# Nanobody mutations against a stress-response A/B barrel protein

The target, a stress-response A/B barrel domain-containing protein from Actinomycetes: MIHHTMIVSFEQPLLDTELDHYLADIERVMLDSGLAQSVVTRRHLPIPGEEAIPALIATAIVRVAVTDIDTLAKAFAAPGMHEVIDRWQARHPYKVAWANHEPLA

The starting nanobody (VHH): QWQLVESGGGLVQAGGSLRLSCTASGFTSLIVRMGWYRQTAGNEREWVAFIEKDGSLRYADSVKGRFTISRDNAKNTVYLQMNSLKPEDTAVYYCATVLKIDGILYRYWGQGTPVTVSS

Structure prediction before any mutation:
């Protein structure tokens, strides 16, 4: 079992409803492929004054569990994943930091 | 405990029909999606048809107009009516569900049922 964790940062603030749609689209494509065993998404919880901290502040976190690394590579190669990424990048530019790792204890 | 039981596969001539069924038992109130995938030898499973918790239906382009997914809420059973079958539809068909448990989406698989379409 391998986890893929994405830390997503939109360049401009999103309405809550737009973020809901983005996370739902990501969940859908990960589940549609049949390659993900589980998917979870979580929103960043803001704190007052965080803008003054010299750090990248994420919009959301996505975690996907897959059997192995080859399975993950196939999931990202899927046309459905490409379509979701292209559509959202065109509407609301964003950056992603990600890591593939063993399950966190 | 959670279980998926599927049935209805078999051998059929091209142009024929089959009806697959899949019954869920266990945490059925947590189900947010039920549907079907298929897999041919040496290939990855590909999705076929889904029914979402809100009743929305989705079909793969290769089966639109020929396959119909439906649900019997009283029996926690999903059906795949497969009409106008082609040799290309030959595969092992898997029932699949998604459950939402404590905010996490989990996928569960049925055992698979073979479907063979002869020319």
């Amino acid at each position: 079992m391998i986890h893929h964790t994405m830390i997503v940062s939109f360049e401009q603030p999103l309405l809550d409803t737009e973020l809901d749609h983005y996370l739902a689209d990501i969940e859908r494509v990960m589940l549609d492929s049949g390659l993900a065993q589980s998917v979870v998404t979580r929103r960043h919880l803001p704190i007052p004054g965080e803008e003054a901290i010299p750090a990248l502040i994420a919009t959301a976190i996505v975690r996907v569990a897959v059997t192995d690394i080859d399975t993950l590579a196939k999931a990202f190669a899927a046309p459905g994943m490409h379509e979701v990424i292209d559509r959202w990048q065109a509407r609301h530019p964003y950056k992603v930091a990600w890591a593939n790792h063993e399950p966190l204890a | 405990q959670w279980q998926l039981v599927e049935s209805g596969g078999g051998l059929v001539q091209a142009g024929g029909s089959l009806r697959l069924s899949c019954t869920a038992s266990g945490f059925t109130s947590l189900i947010v999606r039920m549907g079907w995938y298929r897999q041919t030898a040496g290939n990855e499973r590909e999705w076929v048809a889904f029914i979402e918790k809100d009743g929305s239906l989705r079909y793969a382009d290769s089966v639109k107009g020929r396959f119909t997914i439906s649900r019997d809420n009283a029996k926690n059973t999903v059906y795949l009516q497969m009409n106008s079958l082609k040799p290309e539809d030959t595969a092992v068909y898997y029932c699949a569900t998604v459950l939402k448990i404590d905010g996490i989406l989990y996928r569960y698989w049925g055992q698979g049922t073979p479907v063979t379409v002869s020319s």

The site on the target runs from a helix carrying E27, R28, L31 and D32, through a loop at G34 and A36, into a strand that includes Q37 to V40. The nanobody's CDR3 pairs with that strand, backbone to backbone, while CDR1 and CDR2 meet the helix. Framework residues reach the helix, the loop and target K74.

All structures and binding changes here are computational predictions, not experimental observations. Numbering is sequential along each chain and follows no antibody scheme, and residues belong to the binder unless marked as the target's. Each candidate is built on the baseline, the best design so far.

## 1. R33W+I104W+R107I

In the starting design, R33 in CDR1 forms a salt bridge with target D32, and I104 in CDR3 rests on target V40. R107, also in CDR3, lies against target L31 and G34, hydrogen-bonds to the backbone of target L31 and A36, and pairs its own backbone with target Q37.

Relative to the baseline, these mutations seem to strongly disfavor formation of the predicted complex. No reliable pose emerges. Losing the polar contacts of both arginines is a plausible cause, but the three changes cannot be separated.

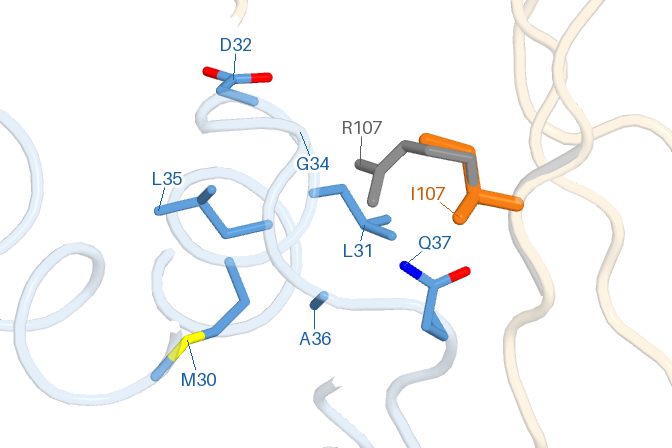
R107I overlaid on the earlier pose near target L31, G34, A36 and Q37, with the old side chain gray, the new one orange and target residues blue. The close-ups each come from a single predicted structure, whose polar contacts are dashed; only those that persist from model to model count as bonds in the text.

## 2. L30G+I104V

L30 in CDR1 makes no lasting contact with the target, while I104 sits against target V40.

The prediction for L30G+I104V is affinity-enhancing, and it becomes the baseline. V104 still meets target V40 with one carbon fewer, so a small hydrophobic side chain appears sufficient. G30 stays out of steady contact. The contacts do not explain the gain or show which mutation supplies it.

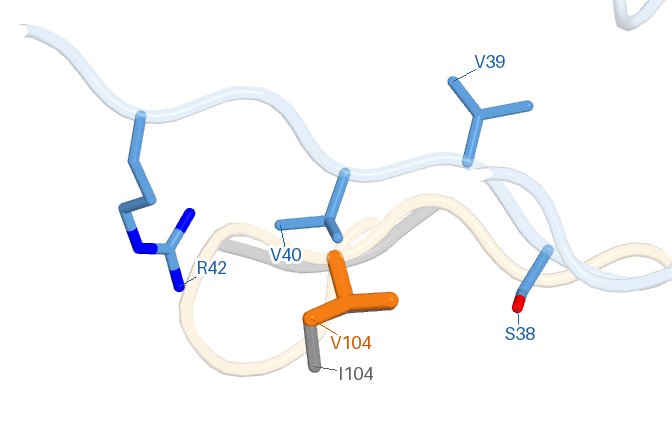
I104V beside target S38, V39, V40 and R42.

## 3. V98I+G103K+R107Y

All three positions lie in CDR3. V98 touches target L31, G103 grazes target V40 and R42, and R107 holds the target backbone around the loop.

Against the baseline, this variant is predicted to bind far more weakly, and it is dropped. It has no dependable pose. A rigid tyrosine ring may fit poorly where arginine lay, or K103 may be repelled by target R42.

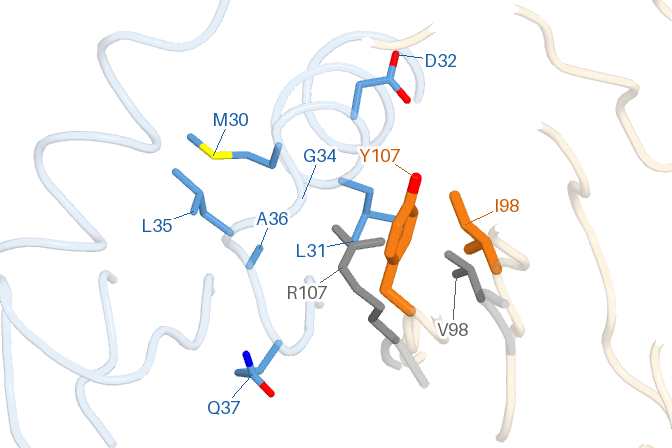
R107Y and V98I with the target segment from M30 to Q37.

## 4. R58H+V104I+R107M

R58 in CDR2 forms a salt bridge with target D32 and lies against target R28, despite their like charges. V104 contacts target V40, and R107 hydrogen-bonds to the backbone of target L31 and A36.

What this combination does in the model is reduce binding, so the baseline stands. H58 only brushes target R28, the salt bridge is gone, and F50 loses its contact with target D32. I104 still meets target V40. M107 retains the contact with target L31 and the pairing with target Q37, but not arginine's other hydrogen bonds. The looser hold on target D32 may contribute to the loss.

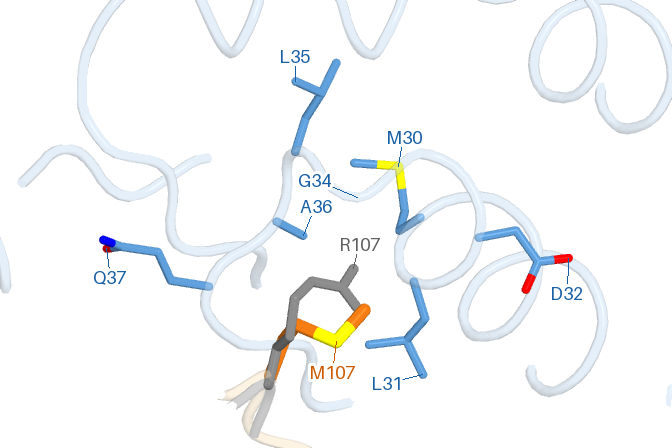
R107M near target L31, G34, A36 and Q37.

## 5. R58S+V98T+R107M

Here R58, which pairs with target D32, changes alongside V98 and R107, which both lean on target L31.

The variant loses predicted affinity and is set aside. S58 has no stable contact, F50 again leaves target D32, and the more polar T98 only skims target L31. M107 behaves as in candidate 4. E52 gains a salt bridge with target R28, but R33 now sits near that same positive charge. The new bridge apparently cannot offset the losses around target L31 and D32.

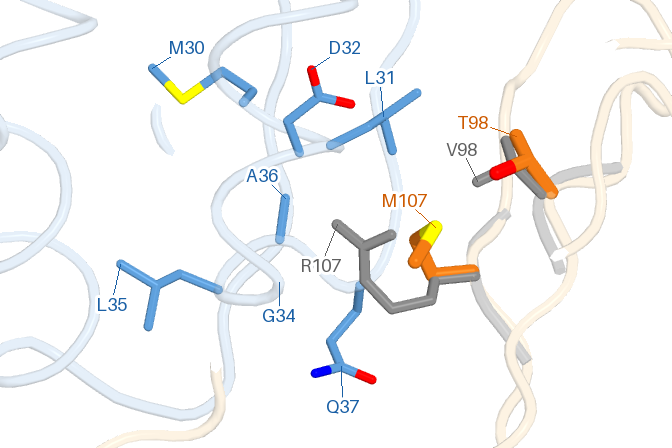
R107M and V98T with target residues M30 to Q37.

## 6. R107M

The only residue replaced is R107, which touches target L31 and G34 and hydrogen-bonds to the backbone of target L31, A36 and Q37.

With R107M, the model suggests, the binder may well bind more avidly, and this becomes the baseline. M107 keeps the backbone pairing and lies against target Q37 as well as L31. A flexible, uncharged side chain probably costs less to bury here, outweighing the lost hydrogen bonds. The losses in candidates 4 and 5 therefore likely come from their other mutations, with replacement of R58 common to both.

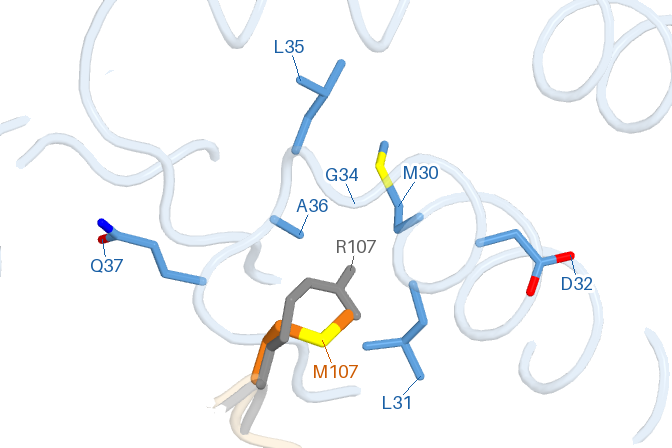
R107M among target L31, D32, G34, A36 and Q37.

## 7. M34R+E52Y+V98I

Neither M34 in CDR1 nor E52 in CDR2 contacts the target consistently. V98 rests on target L31.

Relative to the baseline, the trio seems to favor complex formation in the model, and all three mutations are carried forward. I98 stays on target L31, R34 and Y52 make no lasting contact, and framework Y37 now also presses against target D32. The larger isoleucine may fill the space beside the target leucine better, though no candidate isolates it.

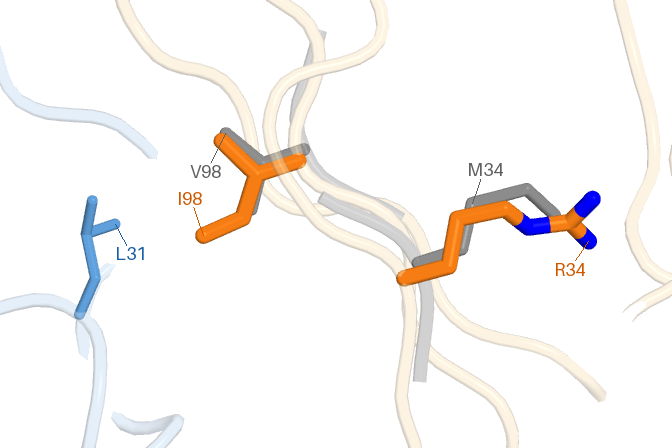
V98I and M34R, shown with target L31.

## 8. R33L+F50N+R58G

These positions surround target D32: R33 and R58 form salt bridges with it, and F50 in CDR2 lies against it.

The computed effect is strongly affinity-reducing, and the baseline is kept. The nanobody adopts a different pose, with L33 against target A24 and R28, N50 hydrogen-bonded to target R28, and G58 out of steady contact. Stripping these partners from the aspartate probably removes an anchor of the original orientation.

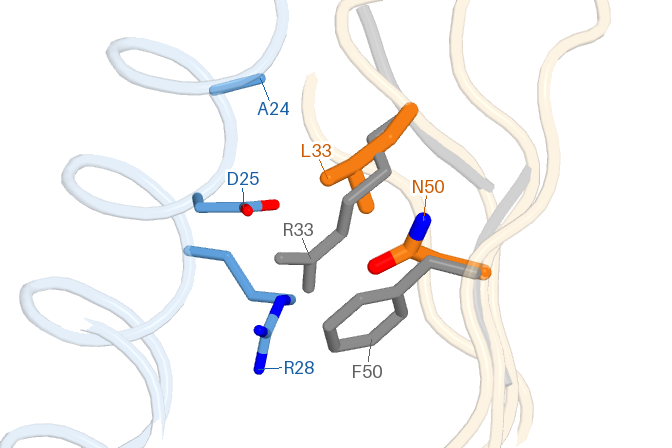
R33L and F50N near target A24, D25 and R28, with the old binder overlaid on the new pose.

## 9. R33I+L105Y

R33 pairs with target D32. L105 in CDR3 links both parts of the site, with its side chain on target E27 and L31 and its backbone hydrogen-bonded to that of target V39.

Compared with the baseline, the variant is expected to bind much more weakly and is not kept. No trustworthy pose results. Isoleucine cannot form the salt bridge, and tyrosine may be too bulky against the helix, so either could be responsible.

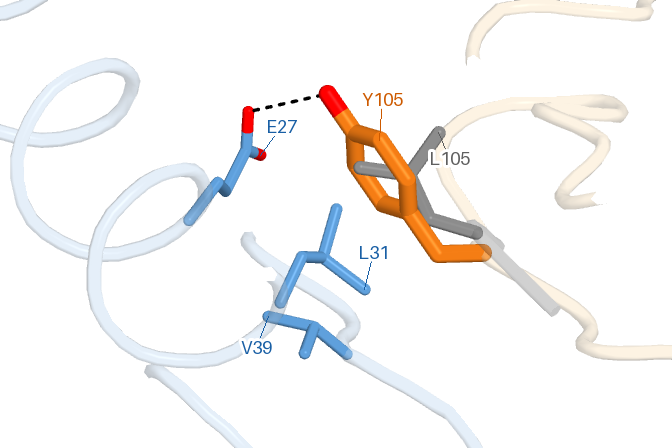
L105Y with target E27, L31 and V39.

## 10. R58E+L105V

R58 sits near target R28 and bridges to target D32, while L105 reaches target E27 and L31.

What this pair does is sharply reduce predicted binding, leaving the baseline in place. The pose is uncertain. Glutamate might suit target R28, but it would also bring a negative charge near target D32, and valine may be too short to reach the helix.

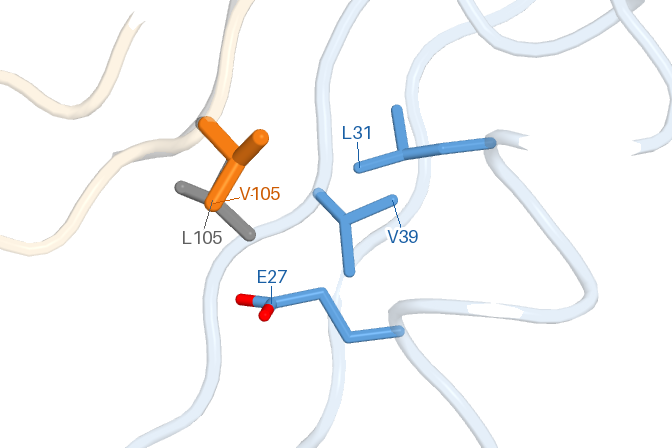
L105V beside target E27, L31 and V39.

## 11. R58L+L105I

The same positions change: R58, a charged partner of target D32, and L105, which lies on the target helix.

The variant suffers a large loss of computed affinity and is discarded. The model cannot place it reliably. Leucine at 58 offers no charge, and isoleucine at 105 keeps leucine's size but branches closer to the backbone. Shape may matter at 105, although the loss of R58 confounds that reading.

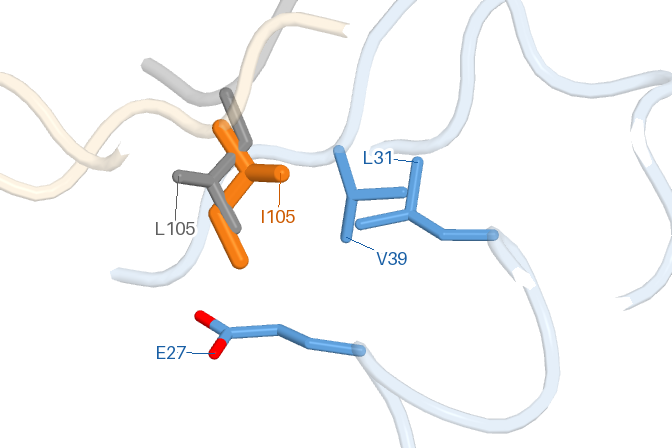
L105I near target E27, L31 and V39.

## 12. R58Y+V104F+M107V

In the baseline, R58 pairs with target D32, V104 touches target V40, and M107 lies along target L31 and Q37.

With these mutations, the binder is predicted to bind far less avidly, and none is retained. Without a credible pose, the reasons are tentative: tyrosine lacks the positive charge, phenylalanine may crowd the strand, and valine lacks methionine's reach.

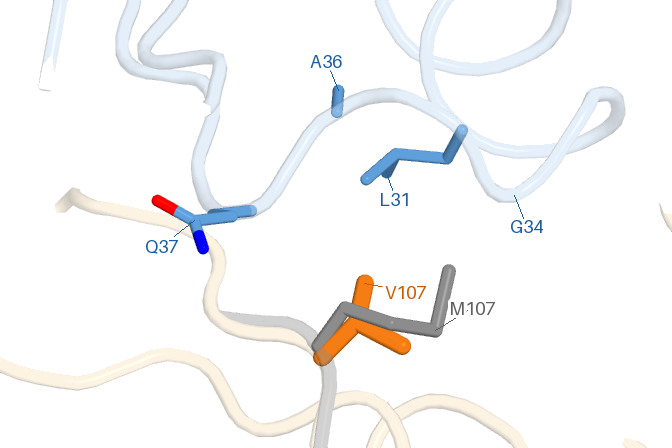
M107V overlaid on the earlier pose, with target L31, G34, A36 and Q37.

## 13. R33Y

This single mutation replaces the CDR1 arginine that forms a salt bridge with target D32.

Relative to the baseline, R33Y seems to heavily disfavor the modelled complex and is rejected. No convincing pose remains, even with R58 present. The effect belongs to position 33 alone, probably through the lost salt bridge, though the ring's bulk may add to it.

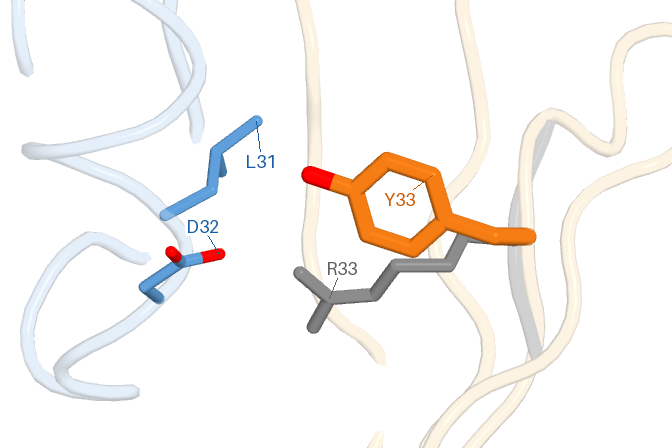
R33Y overlaid on the earlier pose beside target L31 and D32.

## 14. R33K+F50N

Both original residues engage target D32, R33 through charge and F50 through close packing.

The prediction for R33K+F50N is severely affinity-reducing, so the baseline holds. The pose is unresolved, and keeping a positive charge at 33 is evidently not enough in this pair. Lysine may lack arginine's reach and hydrogen-bonding geometry, or the missing phenyl ring may be the problem.

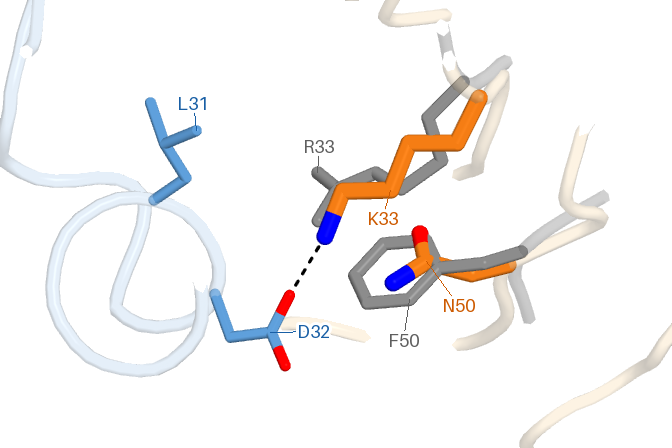
R33K and F50N with target L31 and D32.

## 15. M107K

M107 rests against target L31 and Q37 and shares a backbone hydrogen bond with the latter.

Set against the baseline, M107K is predicted to bind far more weakly and is not adopted. It yields no reliable pose. Lysine is long and unbranched like methionine, which points to the cost of burying its charge. Arginine is tolerated here, perhaps because its more diffuse charge is offset by hydrogen bonds to the target backbone that lysine cannot match.

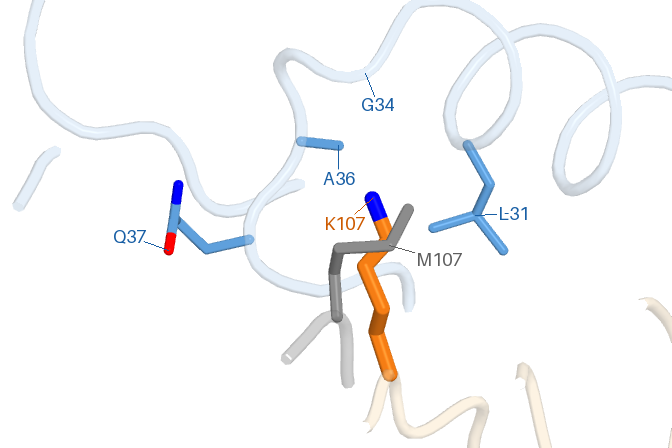
M107K near target L31, G34, A36 and Q37.

## 16. R58A+L105D+Y106F

R58 bridges to target D32, L105 contacts target E27, L31 and V39, and its CDR3 neighbor Y106 lies on target S38.

What these mutations do in the model is greatly reduce binding, and the baseline is unchanged. The binder's placement is uncertain. Aspartate at 105 would face the target's acidic E27 and hydrophobic L31, a likely mismatch on top of the lost R58 salt bridge. The effect of Y106F alone is unknown.

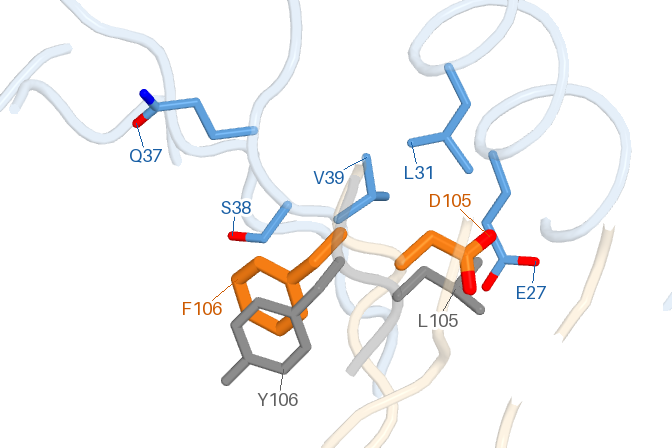
L105D and Y106F overlaid on the earlier pose, with target E27, L31, Q37, S38 and V39.

## The resulting design and the target's preferences

The best design overall is candidate 7: QWQLVESGGGLVQAGGSLRLSCTASGFTSGIVRRGWYRQTAGNEREWVAFIYKDGSLRYADSVKGRFTISRDNAKNTVYLQMNSLKPEDTAVYYCATILKIDGVLYMYWGQGTPVTVSS

It carries L30G+M34R+E52Y+V98I+I104V+R107M and is predicted to bind far better than the starting nanobody. Its interface is modelled with confidence and also includes a backbone hydrogen bond between D102 and target R42.

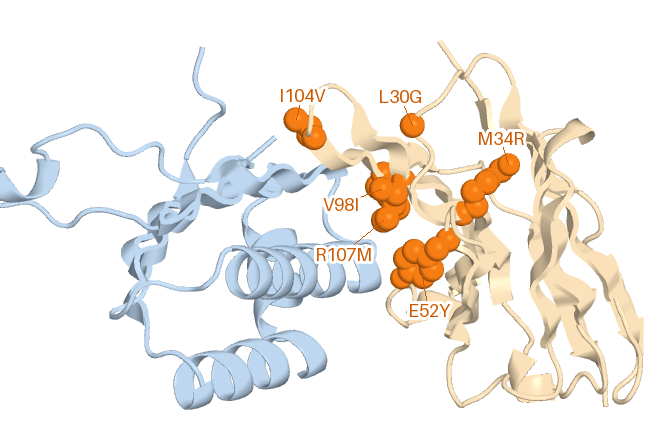
The whole final complex, with the target pale blue, the binder pale orange and side chains that differ from the start as orange spheres.

The predictions favor a binder that surrounds target D32 with arginines at 33 and 58, supported by the aromatic F50 and Y37. The evidence is most direct for R33. Every candidate that replaces R58 also fares worse, but always with other mutations present.

Around target L31, they favor aliphatic or similarly nonpolar side chains: isoleucine or valine at 98, leucine at 105 and methionine at 107, the only gain traced to a single mutation. The backbones of 105 and 107 pair with target V39 and Q37, while V104 and Y106 cover target V40 and S38. The framework contacts of E44 with target K74 and W109 with target G34 persist, though no candidate tests them.

The clearest changes to avoid are tyrosine at 33 and lysine at 107. Combined mutations also argue, less firmly, against replacing F50, R58 or L105, against aromatic residues at 104, and against aromatic or beta-branched residues at 107.